User: The target is a DUF3253 domain-containing protein from Actinomycetes, possibly just one domain of it: MPDRLRAAILALVFARGEGGSCCPSDAARALADEWRPLLPRARELARELARAGEVRLTQGNRSLDPDGEWAGPIRIRPAGDAHG

The starting binder is a nanobody: EVQLVESGGGLVQPGRSLTLSCAASGFTISDYVMGWYRQAPGKQRELVAAIFEDVGIYADSVKGRFTISRDNAKNSIYLQMNSLRPEDTALYYCAAGEPYEGGVKYWGQGTQVTVSS

Modelled complex:
């Protein structure tokens, strides 16, 4: 399941293009009708991908430190759009 | 030289099915996000479906009717289009991009799908 969540995140980030984004729930919903149990792992995978430089995490207009503490909804964005 | 060559488009009646194919050359699709986009006259190009590894994602307007698939041995992707509607009429493009870089790196020239009575 984690490998499939990772693939869903990357497919969604690509598909929504430059300036686009997805949230962890989008990836979870792509894989299962009962998607809420997948949310904690989807959030952790988003963090892992950001540590690896493969995506960026944002809240509103702020880029998030993947090693920091953050609460609430996040957006997952392409890494190549760091300077916007 | 990189090429994406679409085929399988045509004129069909509403409710019928079509299968689109996209053959890639010049790169190996297994490491790419592959996708189908479409553009109707006067509208912006929009995502239809994308696939990375064995995971497909879909636009809401086609979910349940269209299925994206890949065949790494043939270096090709496919779009199975069932229950076609007039609003599916568009030029359909194959697309490829690297998962880390965002955005489409390679585009095909497109294949026309027309759904009309």
């Amino acid at each position: 399941m984690p490998d499939r969540l990772r693939a869903a995140i990357l497919a969604l980030v690509f598909a929504r293009g430059e300036g686009g984004s997805c949230c962890p729930s989008d990836a979870a919903r792509a894989l299962a009708d009962e998607w809420r149990p997948l949310l904690p792992r989807a959030r952790e995978l988003a963090r892992e991908l950001a540590r690896a430089g493969e995506v960026r995490l944002t809240q509103g207009n702020r880029s998030l430190d993947p090693d920091g503490e953050w609460a609430g909804p996040i957006r997952i964005r392409p890494a190549g759009d760091a300077h916007g | 030289e990189v090429q994406l060559v679409e085929s399988g488009g045509g004129l069909v009646q509403p409710g019928r099915s079509l299968t689109l194919s996209c053959a890639a050359s010049g790169f190996t699709i297994s490491d790419y996000v592959m996708g189908w986009y479409r553009q109707a006259p006067g509208k912006q190009r929009e995502l239809v479906a994308a696939i990375f590894e064995d995971v497909g994602i879909y636009a809401d307007s086609v979910k349940g009717r269209f299925t994206i698939s890949r065949d790494n041995a043939k270096n090709s992707i496919y779009l199975q289009m069932n229950s076609l509607r007039p609003e599916d009429t568009a030029l359909y493009y194959c697309a490829a991009g690297e998962p880390y870089e965002g955005g489409v790196k390679y585009w095909g020239q497109g294949t026309q799908v027309t759904v009309s009575s």

Where do they meet?

Expert: Mostly along a target helix. With each chain numbered sequentially, not by an antibody scheme, the binder's CDR2 residues F52, V55 and I57 cover a nonpolar patch formed by target A7, A8, L10, A11, L12 and L31. CDR1 and CDR3 reach target F14, and framework Y37 and L47 meet target A15. All structures and binding changes here are computed rather than measured. Each design is compared with the baseline, the best one so far.

User: Binder A50 in CDR2 grazes target A11, F14 and A15, while I57 rests on A11 and L12. Does A50W+I57Y confer improved recognition of the target?

Expert: No, predicted recognition worsens greatly, and the baseline stays. No reliable pose emerges. Two large aromatic rings may not fit so close to the helix.

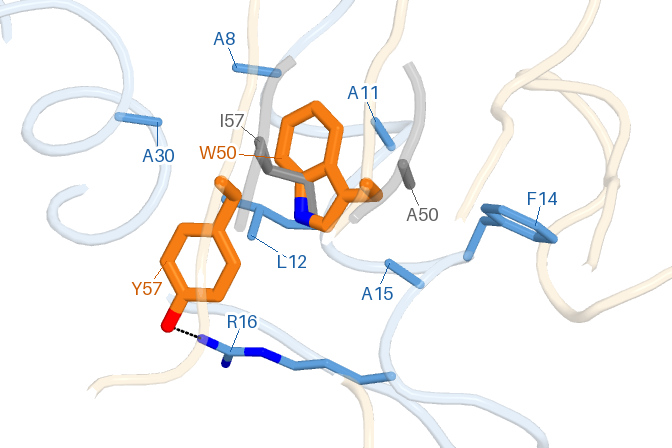
A50W+I57Y near target A11, L12, F14 and A15, with old side chains gray, new ones orange and target residues blue. These views use one predicted model apiece and draw its polar contacts as dashes; the text follows the consensus of the predictions, so the two can differ.

User: Binder V33 in CDR1 contacts target A11 and F14, which A50 also brushes. How does V33L+A50M look for binding?

Expert: Poor; predicted binding deteriorates, so neither edit is kept. The binder cannot be placed with confidence, and crowding by longer side chains is again plausible.

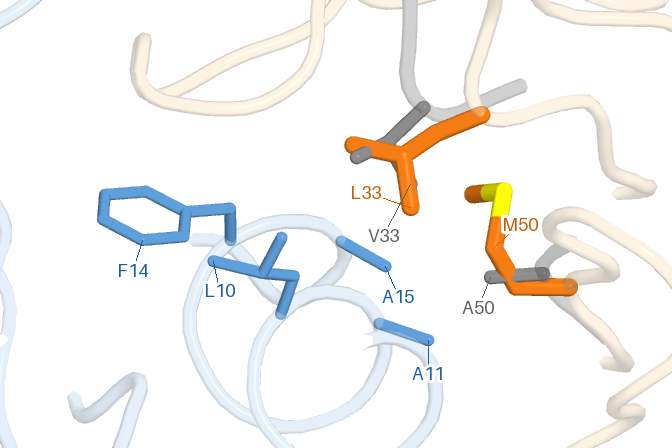
V33L+A50M beside target L10, A11, F14 and A15.

User: Binder I57 lies against target A11 and L12, and G103 in CDR3 skims F14. Is I57V+G103E a stronger binder than the baseline, or a weaker one?

Expert: Neither; it is predicted to bind equivalently, and the baseline stands. Valine keeps the same partners, E103 sits near the like charge of target E18, and binder V33 loses target A11. The edits could each be neutral or could offset one another.

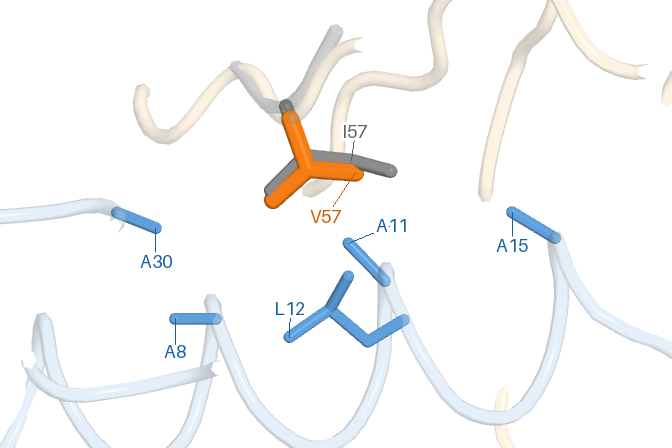
I57V beside target A11 and L12.

User: Binder V33 touches target A11 and F14, and I57 touches A11 and L12. Report the expected outcome of V33I+I57V.

Expert: Likely improved, and it becomes the baseline. I33 retains target A11 but not F14, while V57 retains A11 and L12. Binder L47 gains target R16, though P99 loses L10 and V104 loses F14. Adding a carbon at one position and removing one at the other may seat the helix better, but the contacts alone do not explain the gain.

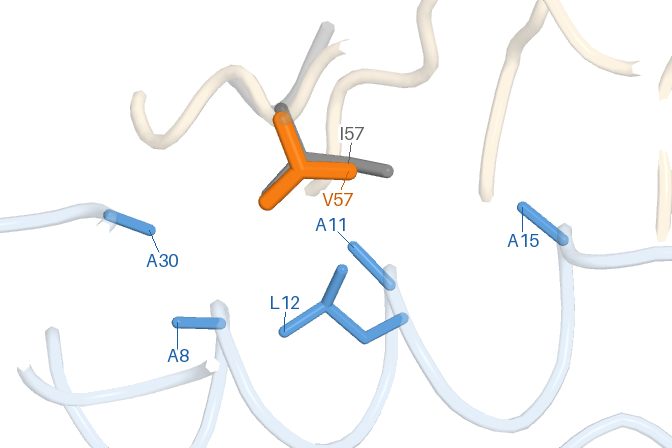
I57V with target A8, A11, L12 and A15.

User: In CDR2, binder E53 now lightly touches target D3 and A7, while V55 nestles among R4, A7, A8 and L31. Does E53R+V55E improve binding?

Expert: No, it makes predicted binding much worse and is dropped. There is no dependable pose to inspect. One possible cost is putting a charged glutamate in a largely nonpolar niche, even with target R4 nearby.

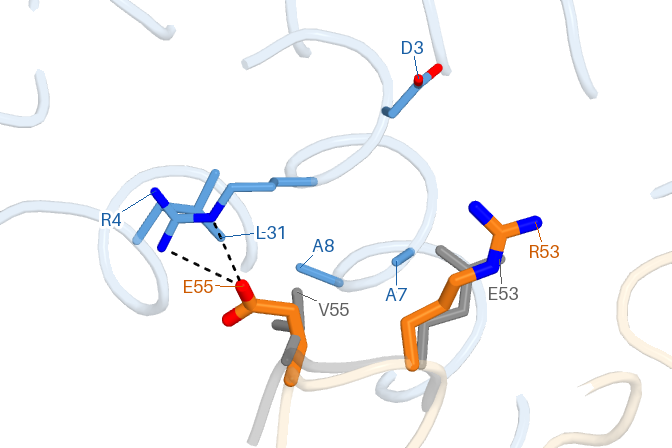
E53R+V55E near target D3, R4, A7, A8 and L31.

User: At those same positions, with the same starting contacts, should E53V+V55A be considered a downgrade?

Expert: Yes, a predicted downgrade, so the baseline holds. V53 rests on target A7, but A55 reaches only A7 and A8, giving up R4 and L31. Binder L47 also loses target R16. Alanine is probably too short to fill the space valine occupies.

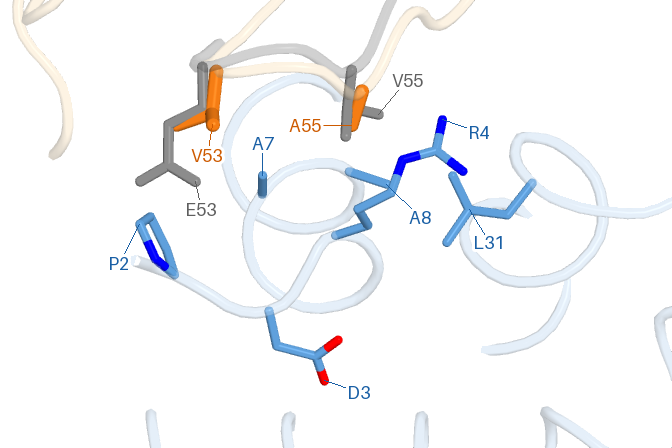
E53V+V55A near target R4, A7, A8 and L31.

User: Binder D54 in CDR2 forms a salt bridge with target R4. Y100 in CDR3 hydrogen-bonds to target R6 and leans on target L10 and E54. Does D54K+Y100H improve recognition?

Expert: No, computed recognition worsens, and both edits are discarded. K54 has no stable partner, and H100 keeps only target E54. Binder V104 gains target F14 while L47 loses R16. Reversing a charge beside an arginine likely hurts, though the lost tyrosine contacts may matter too.

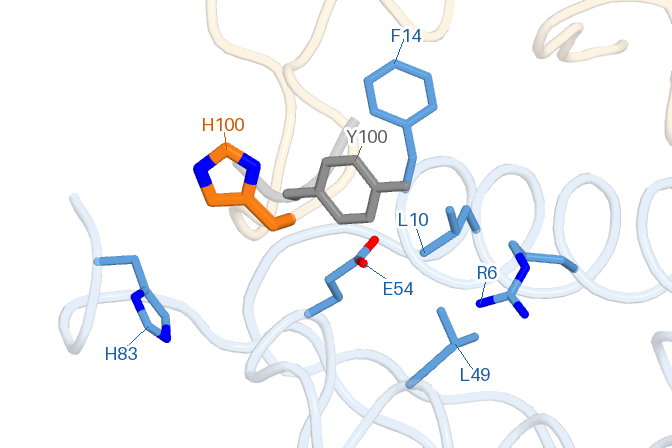
Y100H near target R6, L10 and E54.

User: Binder F52 covers target A7 and L10, and Y100 meets target R6, L10 and E54. How does F52G+Y100N look for binding?

Expert: Very poor; modelled binding deteriorates sharply, leaving the baseline unchanged. No convincing pose appears. Removing both rings presumably strips away much of the nonpolar cover over target L10.

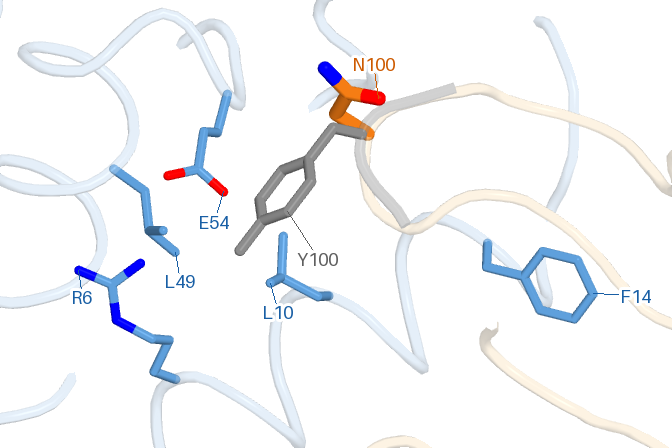
Y100N near target R6, L10 and E54.

User: Binder I33 touches target A11, and V57 touches A11 and L12. Which better describes I33V+V57A, stronger or weaker than the baseline?

Expert: Far weaker by prediction, so it is set aside. The pose is uncertain. Valine at 33 is compatible with a defined pose in earlier designs, which casts suspicion on A57 being too small to sit snugly against the helix.

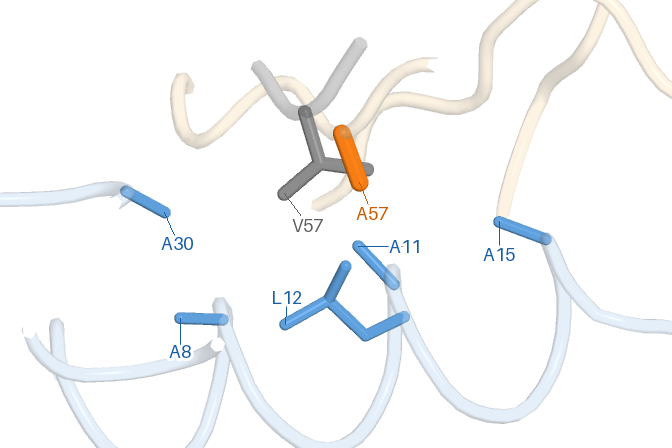
V57A beside target A11 and L12.

User: In CDR3, binder P99 has no lasting contact, while Y100 meets target R6, L10 and E54. What is the expected outcome of P99R+Y100K?

Expert: Likely improved, making this the new baseline. R99 forms a salt bridge with target E54, and K100 lies against that same glutamate. The pose shifts, bringing binder Y37, A50 and V104 onto target F14. Meanwhile I33 leaves target A11, L47 leaves R16, and Y37 loses its hydrogen bond to the A15 backbone. Charge pairing and closer packing around F14 may both contribute.

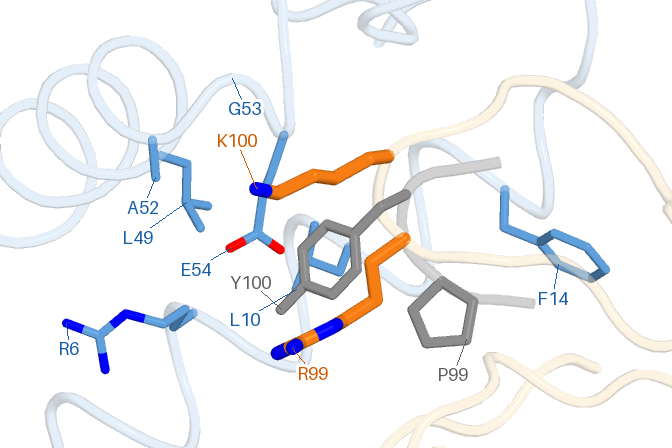
P99R+Y100K near target R6, L10, F14 and E54.

User: Binder K100 contacts target E54, and G102 in CDR3 just brushes target P78 and G80. Does K100I+G102H improve binding?

Expert: No, it is predicted to be roughly neutral and is not adopted. I100 still touches target E54, while H102 hydrogen-bonds to that residue's backbone and rests on P78 and A79. These gains might be offset by losing lysine's positive charge.

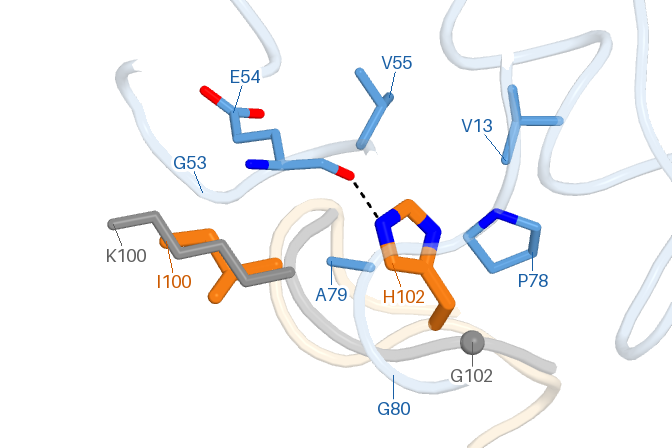
K100I+G102H near target E54, P78, A79 and G80.

User: Binder F52 sits on target A7 and L10, and V57 on A11 and L12. Would F52Y+V57T count as a downgrade?

Expert: Yes, a large predicted downgrade, so the baseline remains. Y52 keeps the same partners, but T57 loses target A11. Binder Y37 and G102 gain hydrogen bonds to the target backbone at F14 and A79 respectively, and A50 gains A15. Both edits bring a hydroxyl to a nonpolar patch, where shedding water may cost more than those contacts repay.

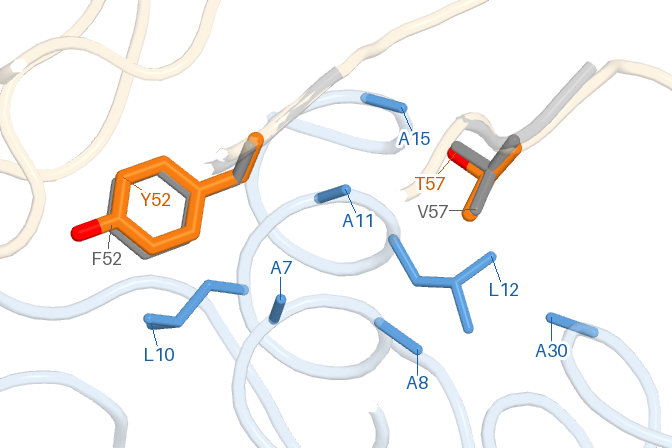
F52Y+V57T against target A7, L10, A11 and L12.

User: Binder M34 in CDR1 hardly reaches target F14, while F52 covers A7 and L10. Does M34L+F52I give better recognition?

Expert: No, predicted recognition is far worse, and neither edit stays. L34 remains marginal, and I52 still meets target A7 and L10. Binder V55 loses target L31, V57 gains A8, and Y37 trades F14 for a hydrogen bond to the A15 backbone. These changes hardly explain so large a drop; perhaps a flat ring fits better at 52, or M34 supports the nanobody's fold.

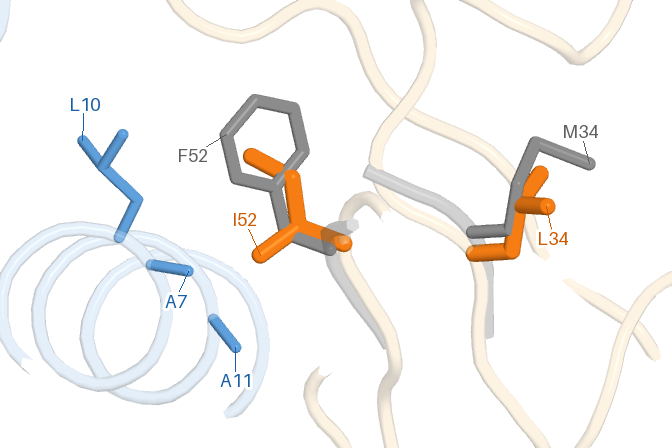
M34L+F52I with target A7, L10 and A11.

User: Binder I33 now lies against target L10 and F14, and A96 in CDR3 grazes F14. How does I33V+A96V look?

Expert: Poor; computed binding declines, and the baseline is retained. V33 touches target A11 and F14, V96 stays peripheral, and binder K100 gains backbone hydrogen bonds to target A79 and G80. Losing the reach to target L10 may matter, although V96 could share responsibility.

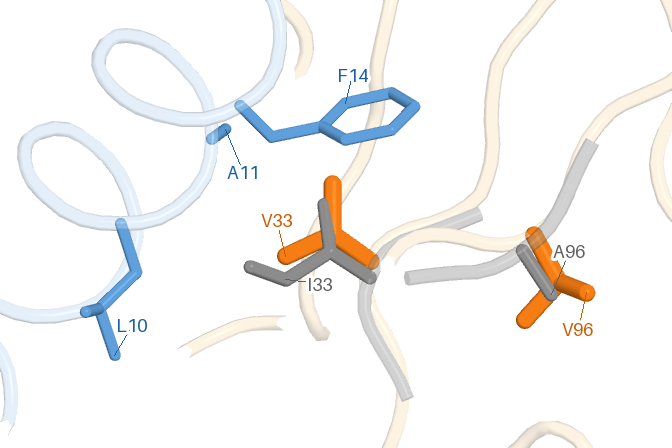
I33V+A96V near target L10, A11 and F14.

User: With binder I33 on target L10 and F14, and V57 on A11 and L12, is I33N+V57F stronger or weaker than the baseline?

Expert: Much weaker in the prediction, so it is not carried forward. No trustworthy pose results. Asparagine is probably too polar for its surroundings, and phenylalanine may crowd position 57, as tyrosine may in the earlier design.

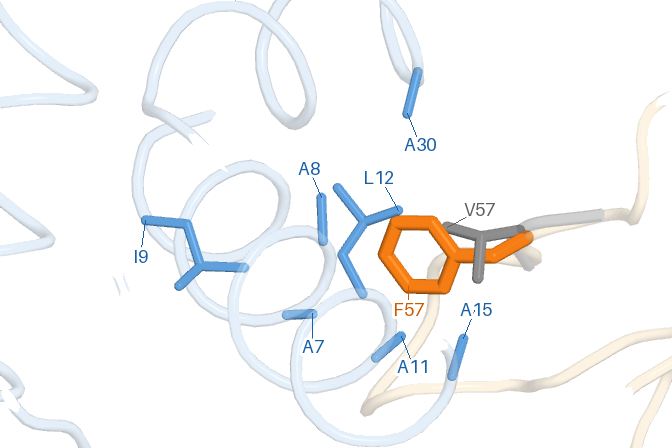
V57F laid onto the earlier design's pose, near target A8, A11, L12 and A15.

User: Binder G35 in CDR1 skims target F14, and D54 pairs with target R4. Give the expected outcome of G35R+D54G.

Expert: Likely impaired, so the baseline stays. R35 hydrogen-bonds to the target F14 backbone and touches A15, but G54 loses the salt bridge. The pose shifts: binder Y37, A50 and V104 come off F14, while I33, Y37 and L47 regain target A11, A15 and R16 respectively. The missing charge pair and the loosened packing are both plausible causes.

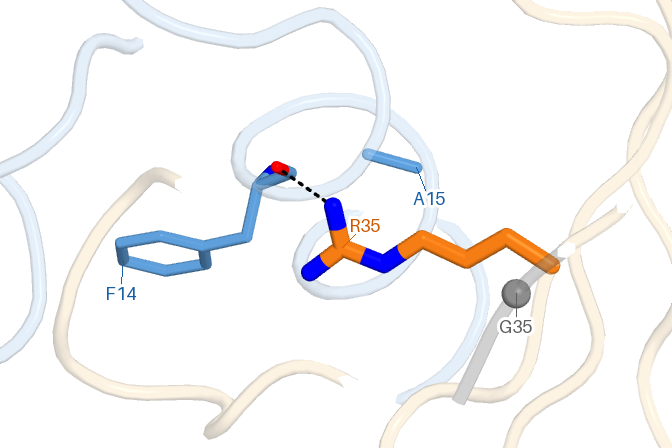
G35R beside target F14 and A15.

User: Binder G102 makes only glancing contact with target P78 and G80, as G103 does with F14. Does G102Y+G103I improve binding?

Expert: Yes, predicted binding improves, and this becomes the baseline. Y102 settles among target L10, V13, F14 and P78 and hydrogen-bonds to the backbone of target E54. I103 scarcely touches F14. The ring seems to fill space between the target's helix and loops, though replacing both glycines could also stiffen CDR3.

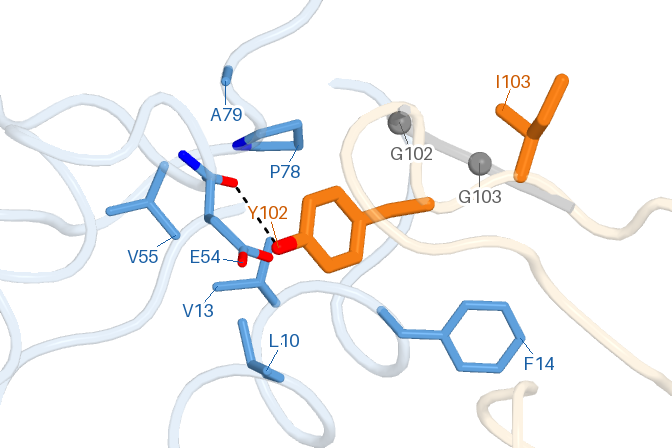
G102Y+G103I near target L10, V13, F14, E54 and P78.

User: Which design is best overall?

Expert: The one carrying V33I+I57V+P99R+Y100K+G102Y+G103I: EVQLVESGGGLVQPGRSLTLSCAASGFTISDYIMGWYRQAPGKQRELVAAIFEDVGVYADSVKGRFTISRDNAKNSIYLQMNSLRPEDTALYYCAAGERKEYIVKYWGQGTQVTVSS

It is predicted to bind far better than the start, with moderate confidence in the modelled interface.

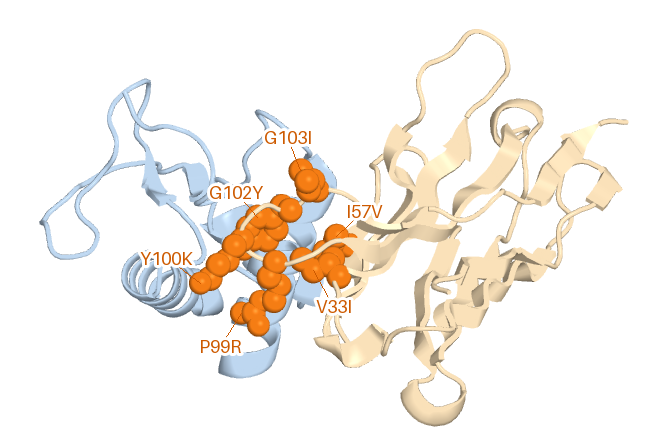
The whole final complex, with the target pale blue, the binder pale orange and side chains that differ from the start as orange spheres.

User: What does this target want from a binder?

Expert: The predictions favor closely fitted nonpolar side chains along the helix: binder F52 over target A7 and L10, V55 against A8 and L31, and valine or isoleucine at 57 over A11 and L12. Binder I33, Y37, a small A50 and V104 surround target F14, with the aromatic Y102 spanning from there to target P78. They also favor complementary charges at the edges, with acidic binder D54 facing target R4, and basic R99 and K100 facing target E54.

Designs fare worse in the predictions when they add bulk at binder 50, put a ring at 57, shrink 52, 55 or 57 below these sizes, bring polar groups onto the nonpolar patch, or remove the acid at 54. Extra hydrogen bonds alone do not ensure a gain. Because the edits come in pairs, each single-position preference remains an inference.